Q: What is the target, and where does the binder sit?

A: It is the bacterial enamine deaminase RidA. A 78-residue minibinder lies against a mostly helical patch and an adjoining loop.

Q: Here are the starting sequences.

Target: MKEVIPEWMKPIYDAYHFAPAVIDGDYLRCSGMIGFRPDLSVPEEPTAQFTLAFENLRGLLQEAGLTFANVTEMTTYHVGLQAHLRAFAAVKDEFMPAPYAAWTAVGISELAAPGALVEIQVTARMA

Binder: SLEFFKAFARRARSKFGYGVRAVVDKGKPYVILRAENVLSFVSSEEELEEVLKELAKKYPKSEQVKALVEAFNEARSQ

Here is the predicted structure of the unmutated complex.
Amino acid sequence: MKEVIPEWMKPIYDAYHFAPAVIDGDYLRCSGMIGFRPDLSVPEEPTAQFTLAFENLRGLLQEAGLTFANVTEMTTYHVGLQAHLRAFAAVKDEFMPAPYAAWTAVGISELAAPGALVEIQVTARMA
Amino acid sequence: SLEFFKAFARRARSKFGYGVRAVVDKGKPYVILRAENVLSFVSSEEELEEVLKELAKKYPKSEQVKALVEAFNEARSQ
């Protein structure tokens, strides 16, 4: 099993001891991604935070040589799901057009990062 | 300004297809920019210009960075 560690996630890897993603046979199995700025804070505005989360996920996929087209399954964990789902789905559609990955969205009480409203976990097919 | 950032992002995406988004946070406009896997979250035209100059210096052969600089110059000339 091979770790995939983008340079910009190295501090997180060193501090919290998890791989951003691992290559497991034919699949890239990703840790959940949130909308971190370079200083590891998150934007307060939901749409800005969601957009940044997908841009960060794009960066992780690119480190493995993949795009969103390789994503087969996505689970999203939301703080305030009912209030934010419509806005989240609109942002998602800008990054993930048809054909669509399998998607589960669930509401939760909180995420590890202060102010985070969504964590996006994907599995992608390597090729 | 938000208008400038949207124009820049639209032009950049047209040229390269990804890595640039204009967003609003706390009523203030920003650009999310990823080039050569370097993330920037910039709040002014001056900061954006400086980031692009540094990227162009560090990655002089990058087609993405060249496209970003072109998009910036085009957006500013309007």

How much is known about their binding?

A: All structures and effects on binding here are a prediction model's presumably reasonable guesses, not measurements.

Q: What does V23D/L39F do, on the binder's first and third strands?

A: It is predicted to weaken binding. Originally Val23 rests on target Ala48 and Thr51, and Leu39 on target Pro38 and Leu52. The candidate cannot be placed reliably; either burying a charge or adding bulk could be responsible.

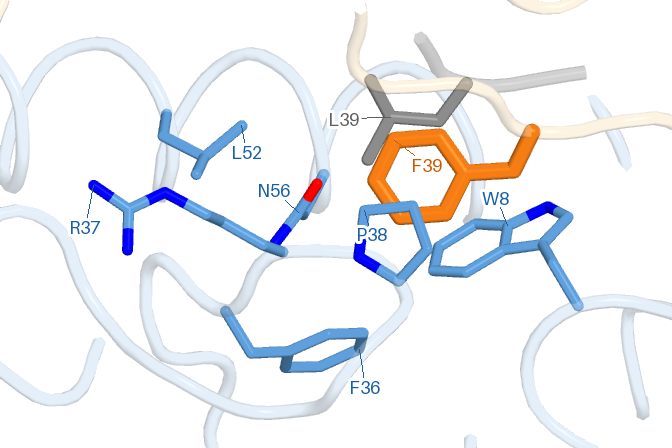
L39F near target Pro38 and Leu52, with the old side chain gray, the new one orange and target residues blue. Each close-up shows one of several predicted models, with close polar atoms joined by dashes; the text goes by what most predictions agree on, which may be fewer bonds.

Q: And F41Y/E45I, on the third strand and second helix?

A: The pair is predicted to strengthen binding and becomes the incumbent. Tyr41 keeps an aromatic ring against target Arg37, Pro43 and Leu52, while binder position 45 makes no lasting contact either way. These contacts explain neither the gain nor which mutation supplies it.

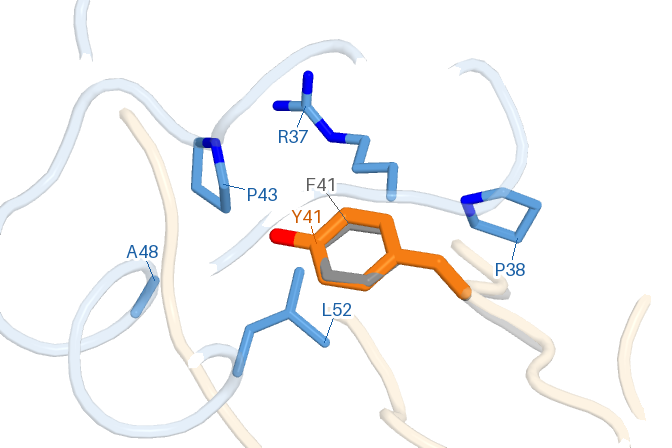
F41Y beside target Arg37, Pro43 and Leu52.

Q: What about L39F/Y41H?

A: By the model, binding is much less likely. Binder Leu39 and Tyr41 together cover target Arg37, Pro38, Pro43 and Leu52, and the candidate has no dependable pose. Enlarging one side chain while making its neighbor smaller and more polar may spoil that fit.

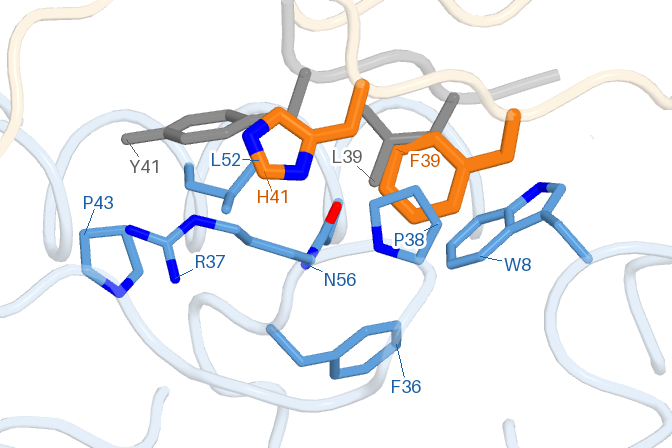
L39F/Y41H among target Arg37, Pro38, Pro43 and Leu52.

Q: How does V20Y fare, on the first strand?

A: Predicted binding weakens. Valine and tyrosine both only graze target Glu55, so the contacts offer no explanation.

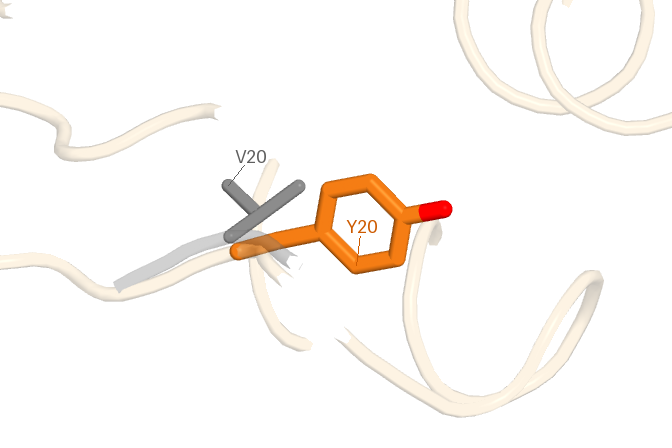
V20Y, with no target residue near enough to draw.

Q: And S40A, on the third strand?

A: This candidate is less likely to bind, by the model. With or without its hydroxyl, the residue just brushes target Pro38. Binder Asn37 gains contact with target Glu7, but the cause of the decline is unclear.

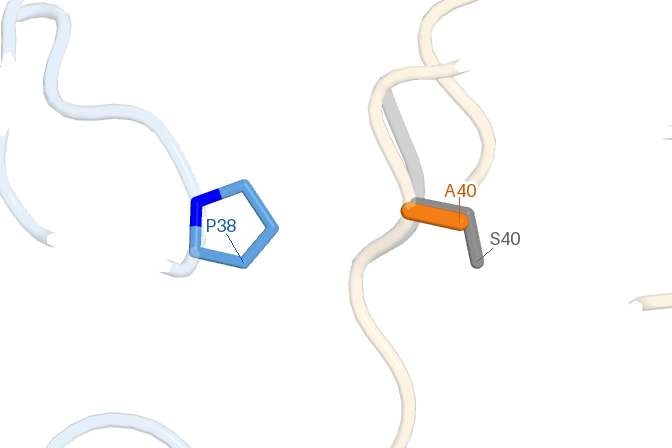
S40A beside target Pro38.

Q: What happens with R21H/S40A?

A: It is predicted to strengthen binding, and both mutations carry forward. On the first strand, His21 keeps arginine's packing against target Thr51, Glu55 and Phe95, trading salt bridges to Glu55 and Glu94 for a hydrogen bond to Glu55. Binder Arg34 now pairs with Glu55, though near target Arg58. Ala40 has no steady contact and was unfavorable alone, so His21 probably drives the gain, perhaps by easing repulsion between position 21 and Arg58.

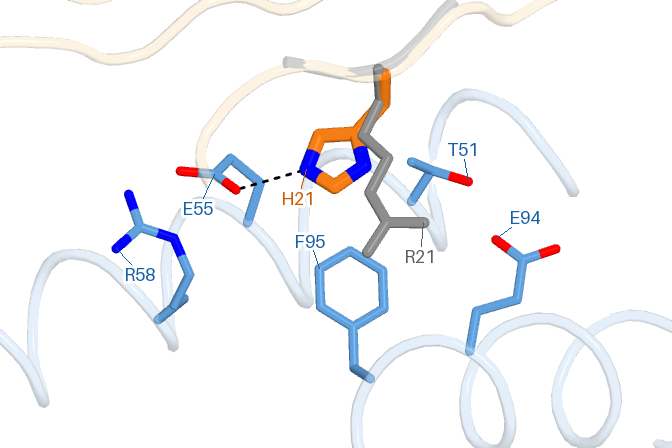
R21H among target Thr51, Glu55, Arg58, Glu94 and Phe95.

Q: What about Y18F/I32M, in a loop and the second strand?

A: The model predicts much weaker binding. Tyr18 touches target Arg58 and hydrogen-bonds to target Gln62; phenylalanine, lacking the hydroxyl, merely skims Arg58. Met32 retains target Thr51 and Leu52 but loses Glu55. Either loss could matter.

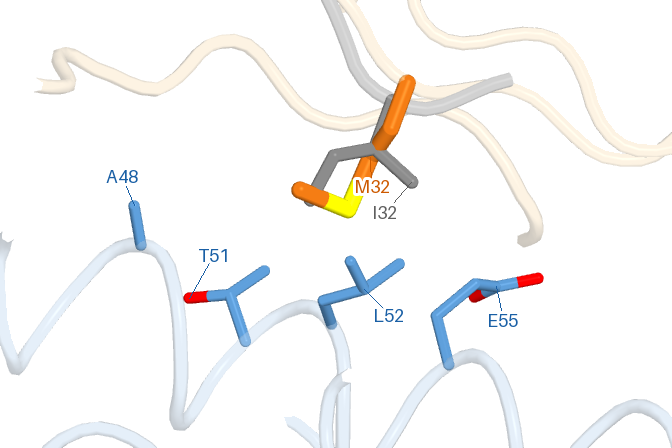
I32M against target Thr51, Leu52 and Glu55.

Q: And I32Y/R34N, both on the second strand?

A: Binding becomes far less likely, by the model. Tyr32 gains a hydrogen bond to target Asn56 but leaves Thr51. Arg34 lies against target Trp8 and bonds with Glu55 and Asn56, whereas the shorter asparagine hardly reaches Glu55 and Gly59. Binder Leu39 and Tyr41 also lose some packing.

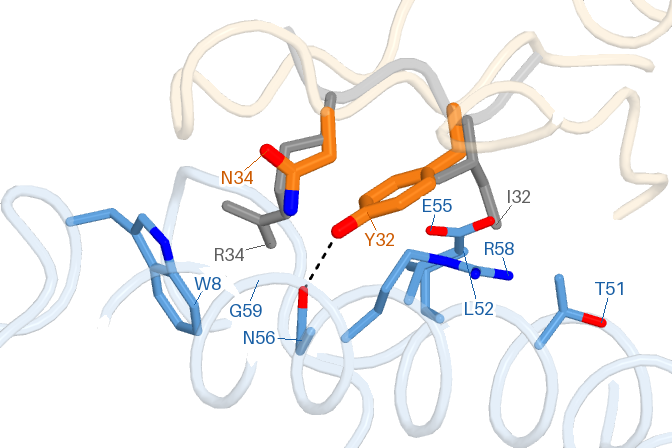
I32Y/R34N near target Trp8, Leu52, Glu55 and Asn56.

Q: How about Y18F/I32V?

A: It is predicted to weaken binding greatly. Phe18 again loses target Gln62, and the smaller Val32 loses target Thr51. Since the methionine candidate also carries Y18F, neither isolates binder position 32.

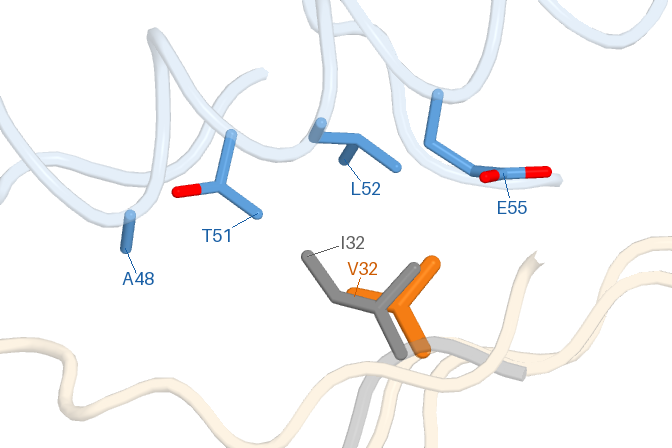
I32V beside target Thr51, Leu52 and Glu55.

Q: What does R34F/Y41V do?

A: Modelled binding weakens sharply, and no trustworthy pose emerges. Phenylalanine cannot reproduce Arg34's polar bonds to target Glu55 and Asn56, and valine lacks the ring that Tyr41 lays against target Arg37 and Pro43. Both plausibly contribute.

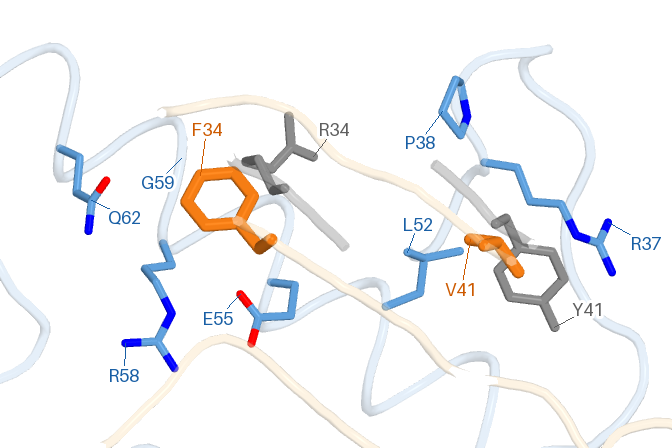
R34F/Y41V near target Arg37, Leu52 and Glu55.

Q: And G19R, in the loop before the first strand?

A: The model makes it much less likely to bind. Glycine scarcely meets target Glu55 and Arg58, whereas arginine presses its positive charge against Arg58. Neighboring binder Tyr18 also loses target Gln62, suggesting repulsion or a disturbed loop.

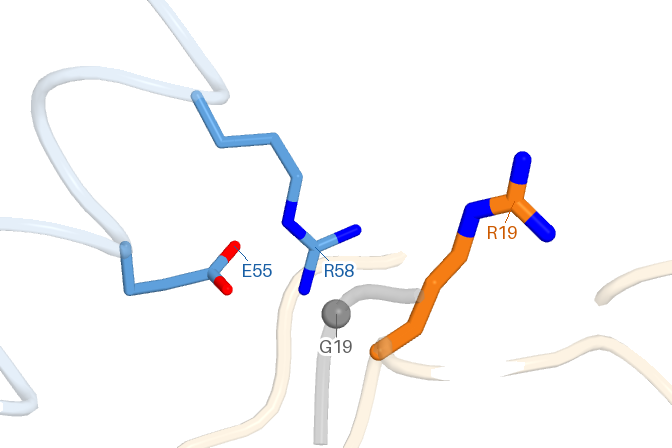
G19R beside target Glu55 and Arg58.

Q: What about K26Y/I32E?

A: A large weakening is predicted, with the binder's placement uncertain. Tyrosine cannot keep the salt bridge from loop residue Lys26 to target Glu44. Glu32 would put a negative charge where isoleucine meets target Thr51, Leu52 and the acidic Glu55, probably a poor match.

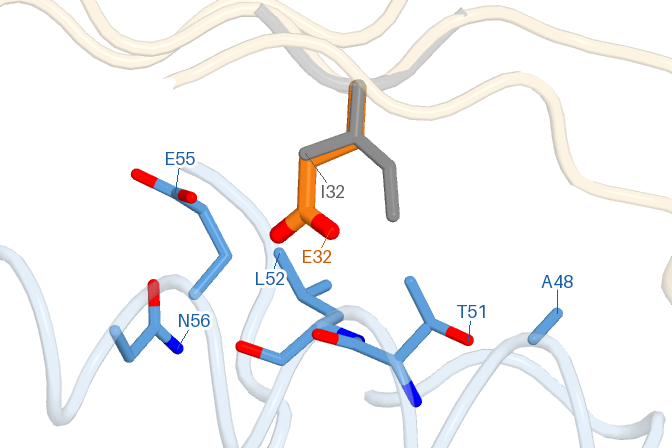
I32E laid onto the earlier design's pose, near target Thr51, Leu52 and Glu55.

Q: How does D25N/R34E fare?

A: It is far less likely to bind, according to the model, which finds no convincing arrangement. First-strand Asp25 forms a salt bridge with target Arg37 and hydrogen-bonds to the backbone of target Glu44 and Glu45. Asparagine removes that charge, while Glu34 could repel target Glu55, formerly Arg34's partner.

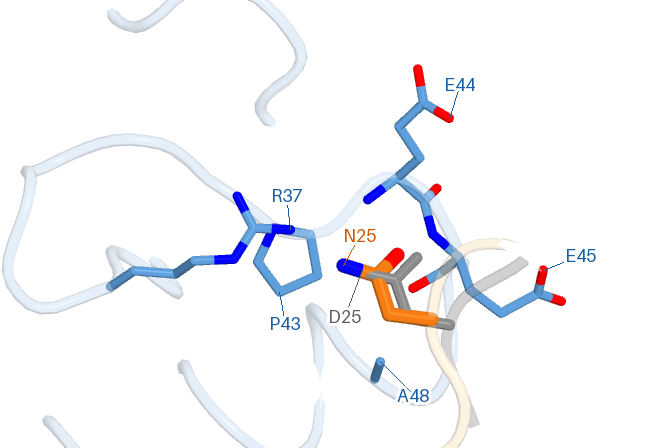
D25N laid onto the earlier design's pose, near target Arg37, Glu44 and Glu45.

Q: And Y41E by itself?

A: This mutation is predicted to weaken binding severely, leaving no reliable pose. Tyr41 leans on target Arg37 and Pro43. Glutamate might seem a natural partner for arginine, but the spot apparently prefers a broad ring to an opposite charge.

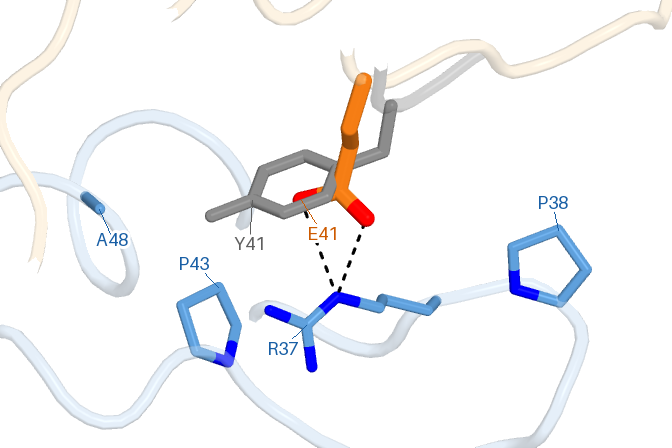
Y41E beside target Arg37 and Pro43.

Q: What does L39P do?

A: It is predicted to strengthen binding and joins the incumbent. Leucine touches target Arg37, Pro38 and Leu52; proline sits against Pro38 and Trp8, where its compact ring may fit better. Binder Arg34 swaps its salt bridge with target Glu55 for a backbone hydrogen bond and gains target Gly59. Binder Tyr18 loses target Gln62, so that bond appears dispensable.

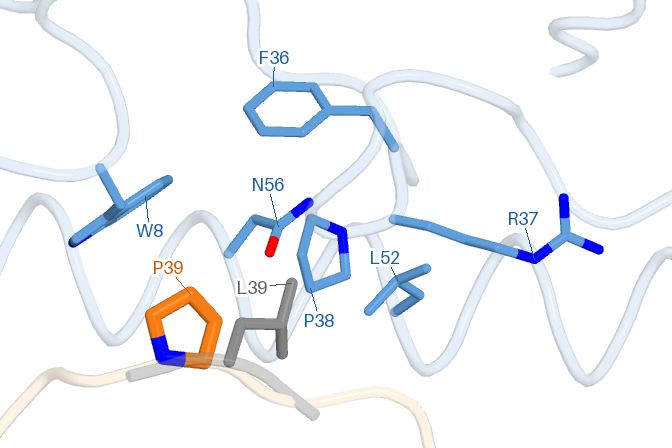
L39P among target Trp8, Pro38 and Leu52.

Q: What about K26E/R34I?

A: By the model, binding is much less likely and the pose unresolved. Glu26 would face target Glu44 with a like charge, and isoleucine cannot supply Arg34's hydrogen bonds to target Asn56 and the Glu55 backbone. Their effects cannot be separated.

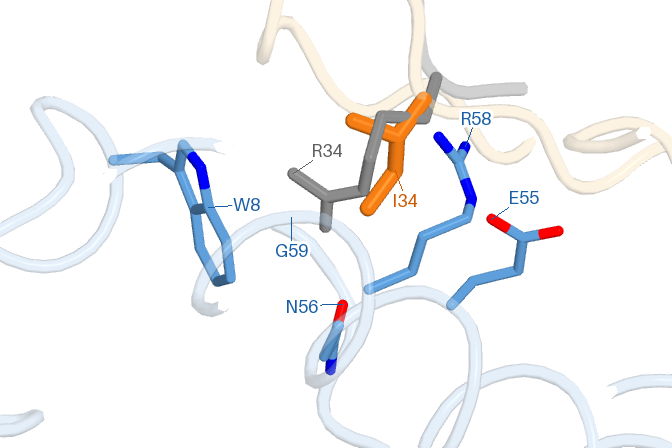
R34I near target Trp8, Glu55 and Asn56.

Q: And K26R/R34Y?

A: Predicted binding weakens substantially. Arg26 still touches target Glu44 but loses the salt bridge and approaches the positive target Arg37. Tyr34 keeps target Trp8 and the Asn56 hydrogen bond, yet loses Gly59 and the bond to Glu55's backbone. Either change may be costly.

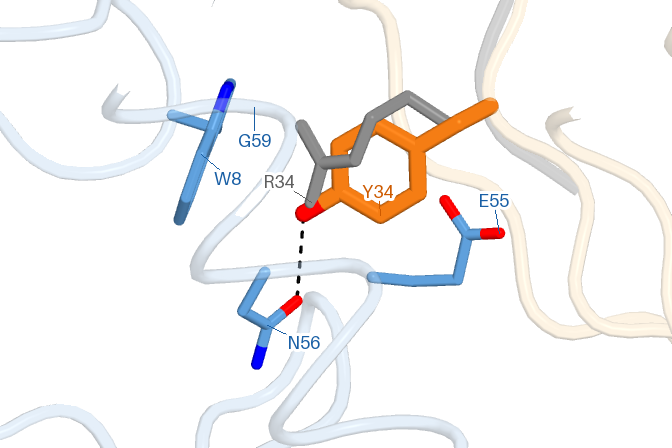
R34Y beside target Trp8, Glu55, Asn56 and Gly59.

Q: Which design comes out best overall?

A: The one carrying R21H/L39P/S40A/F41Y/E45I. By the model it is far more likely to bind than the start, and its interface is confidently predicted.

Final sequence: SLEFFKAFARRARSKFGYGVHAVVDKGKPYVILRAENVPAYVSSIEELEEVLKELAKKYPKSEQVKALVEAFNEARSQ

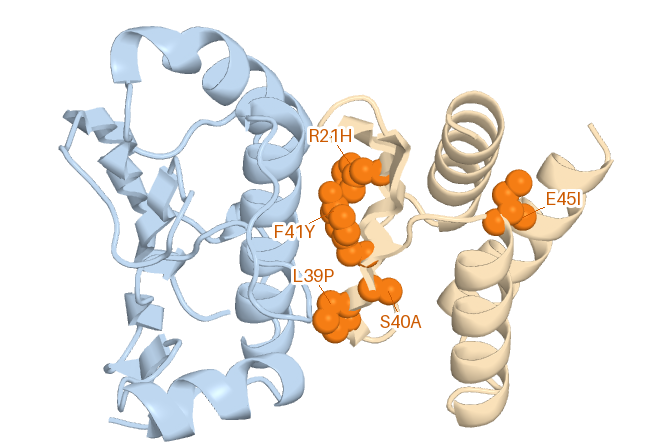
The whole final complex, target pale blue and binder pale orange, with side chains that differ from the start as orange spheres.

Q: So what does this target want from a binder?

A: The predictions favor a nonpolar center, with binder Val23 and Ile32 covering target Ala48, Thr51 and Leu52. Beside it, they favor compact Pro39 against target Trp8 and Pro38, and aromatic Tyr41 over target Arg37 and Pro43.

Around that center they favor matched polar groups: binder Asp25 and Lys26 opposite target Arg37 and Glu44, binder His21 bonding to target Glu55, and binder Arg34 reaching target Asn56 and the Glu55 backbone.

They disfavor glutamate at binder position 41 and arginine at 19, next to target Arg58. Acids in the nonpolar center, phenylalanine at 39 and replacements of Lys26, Ile32 or Arg34 also look risky, though that evidence comes only from paired mutations.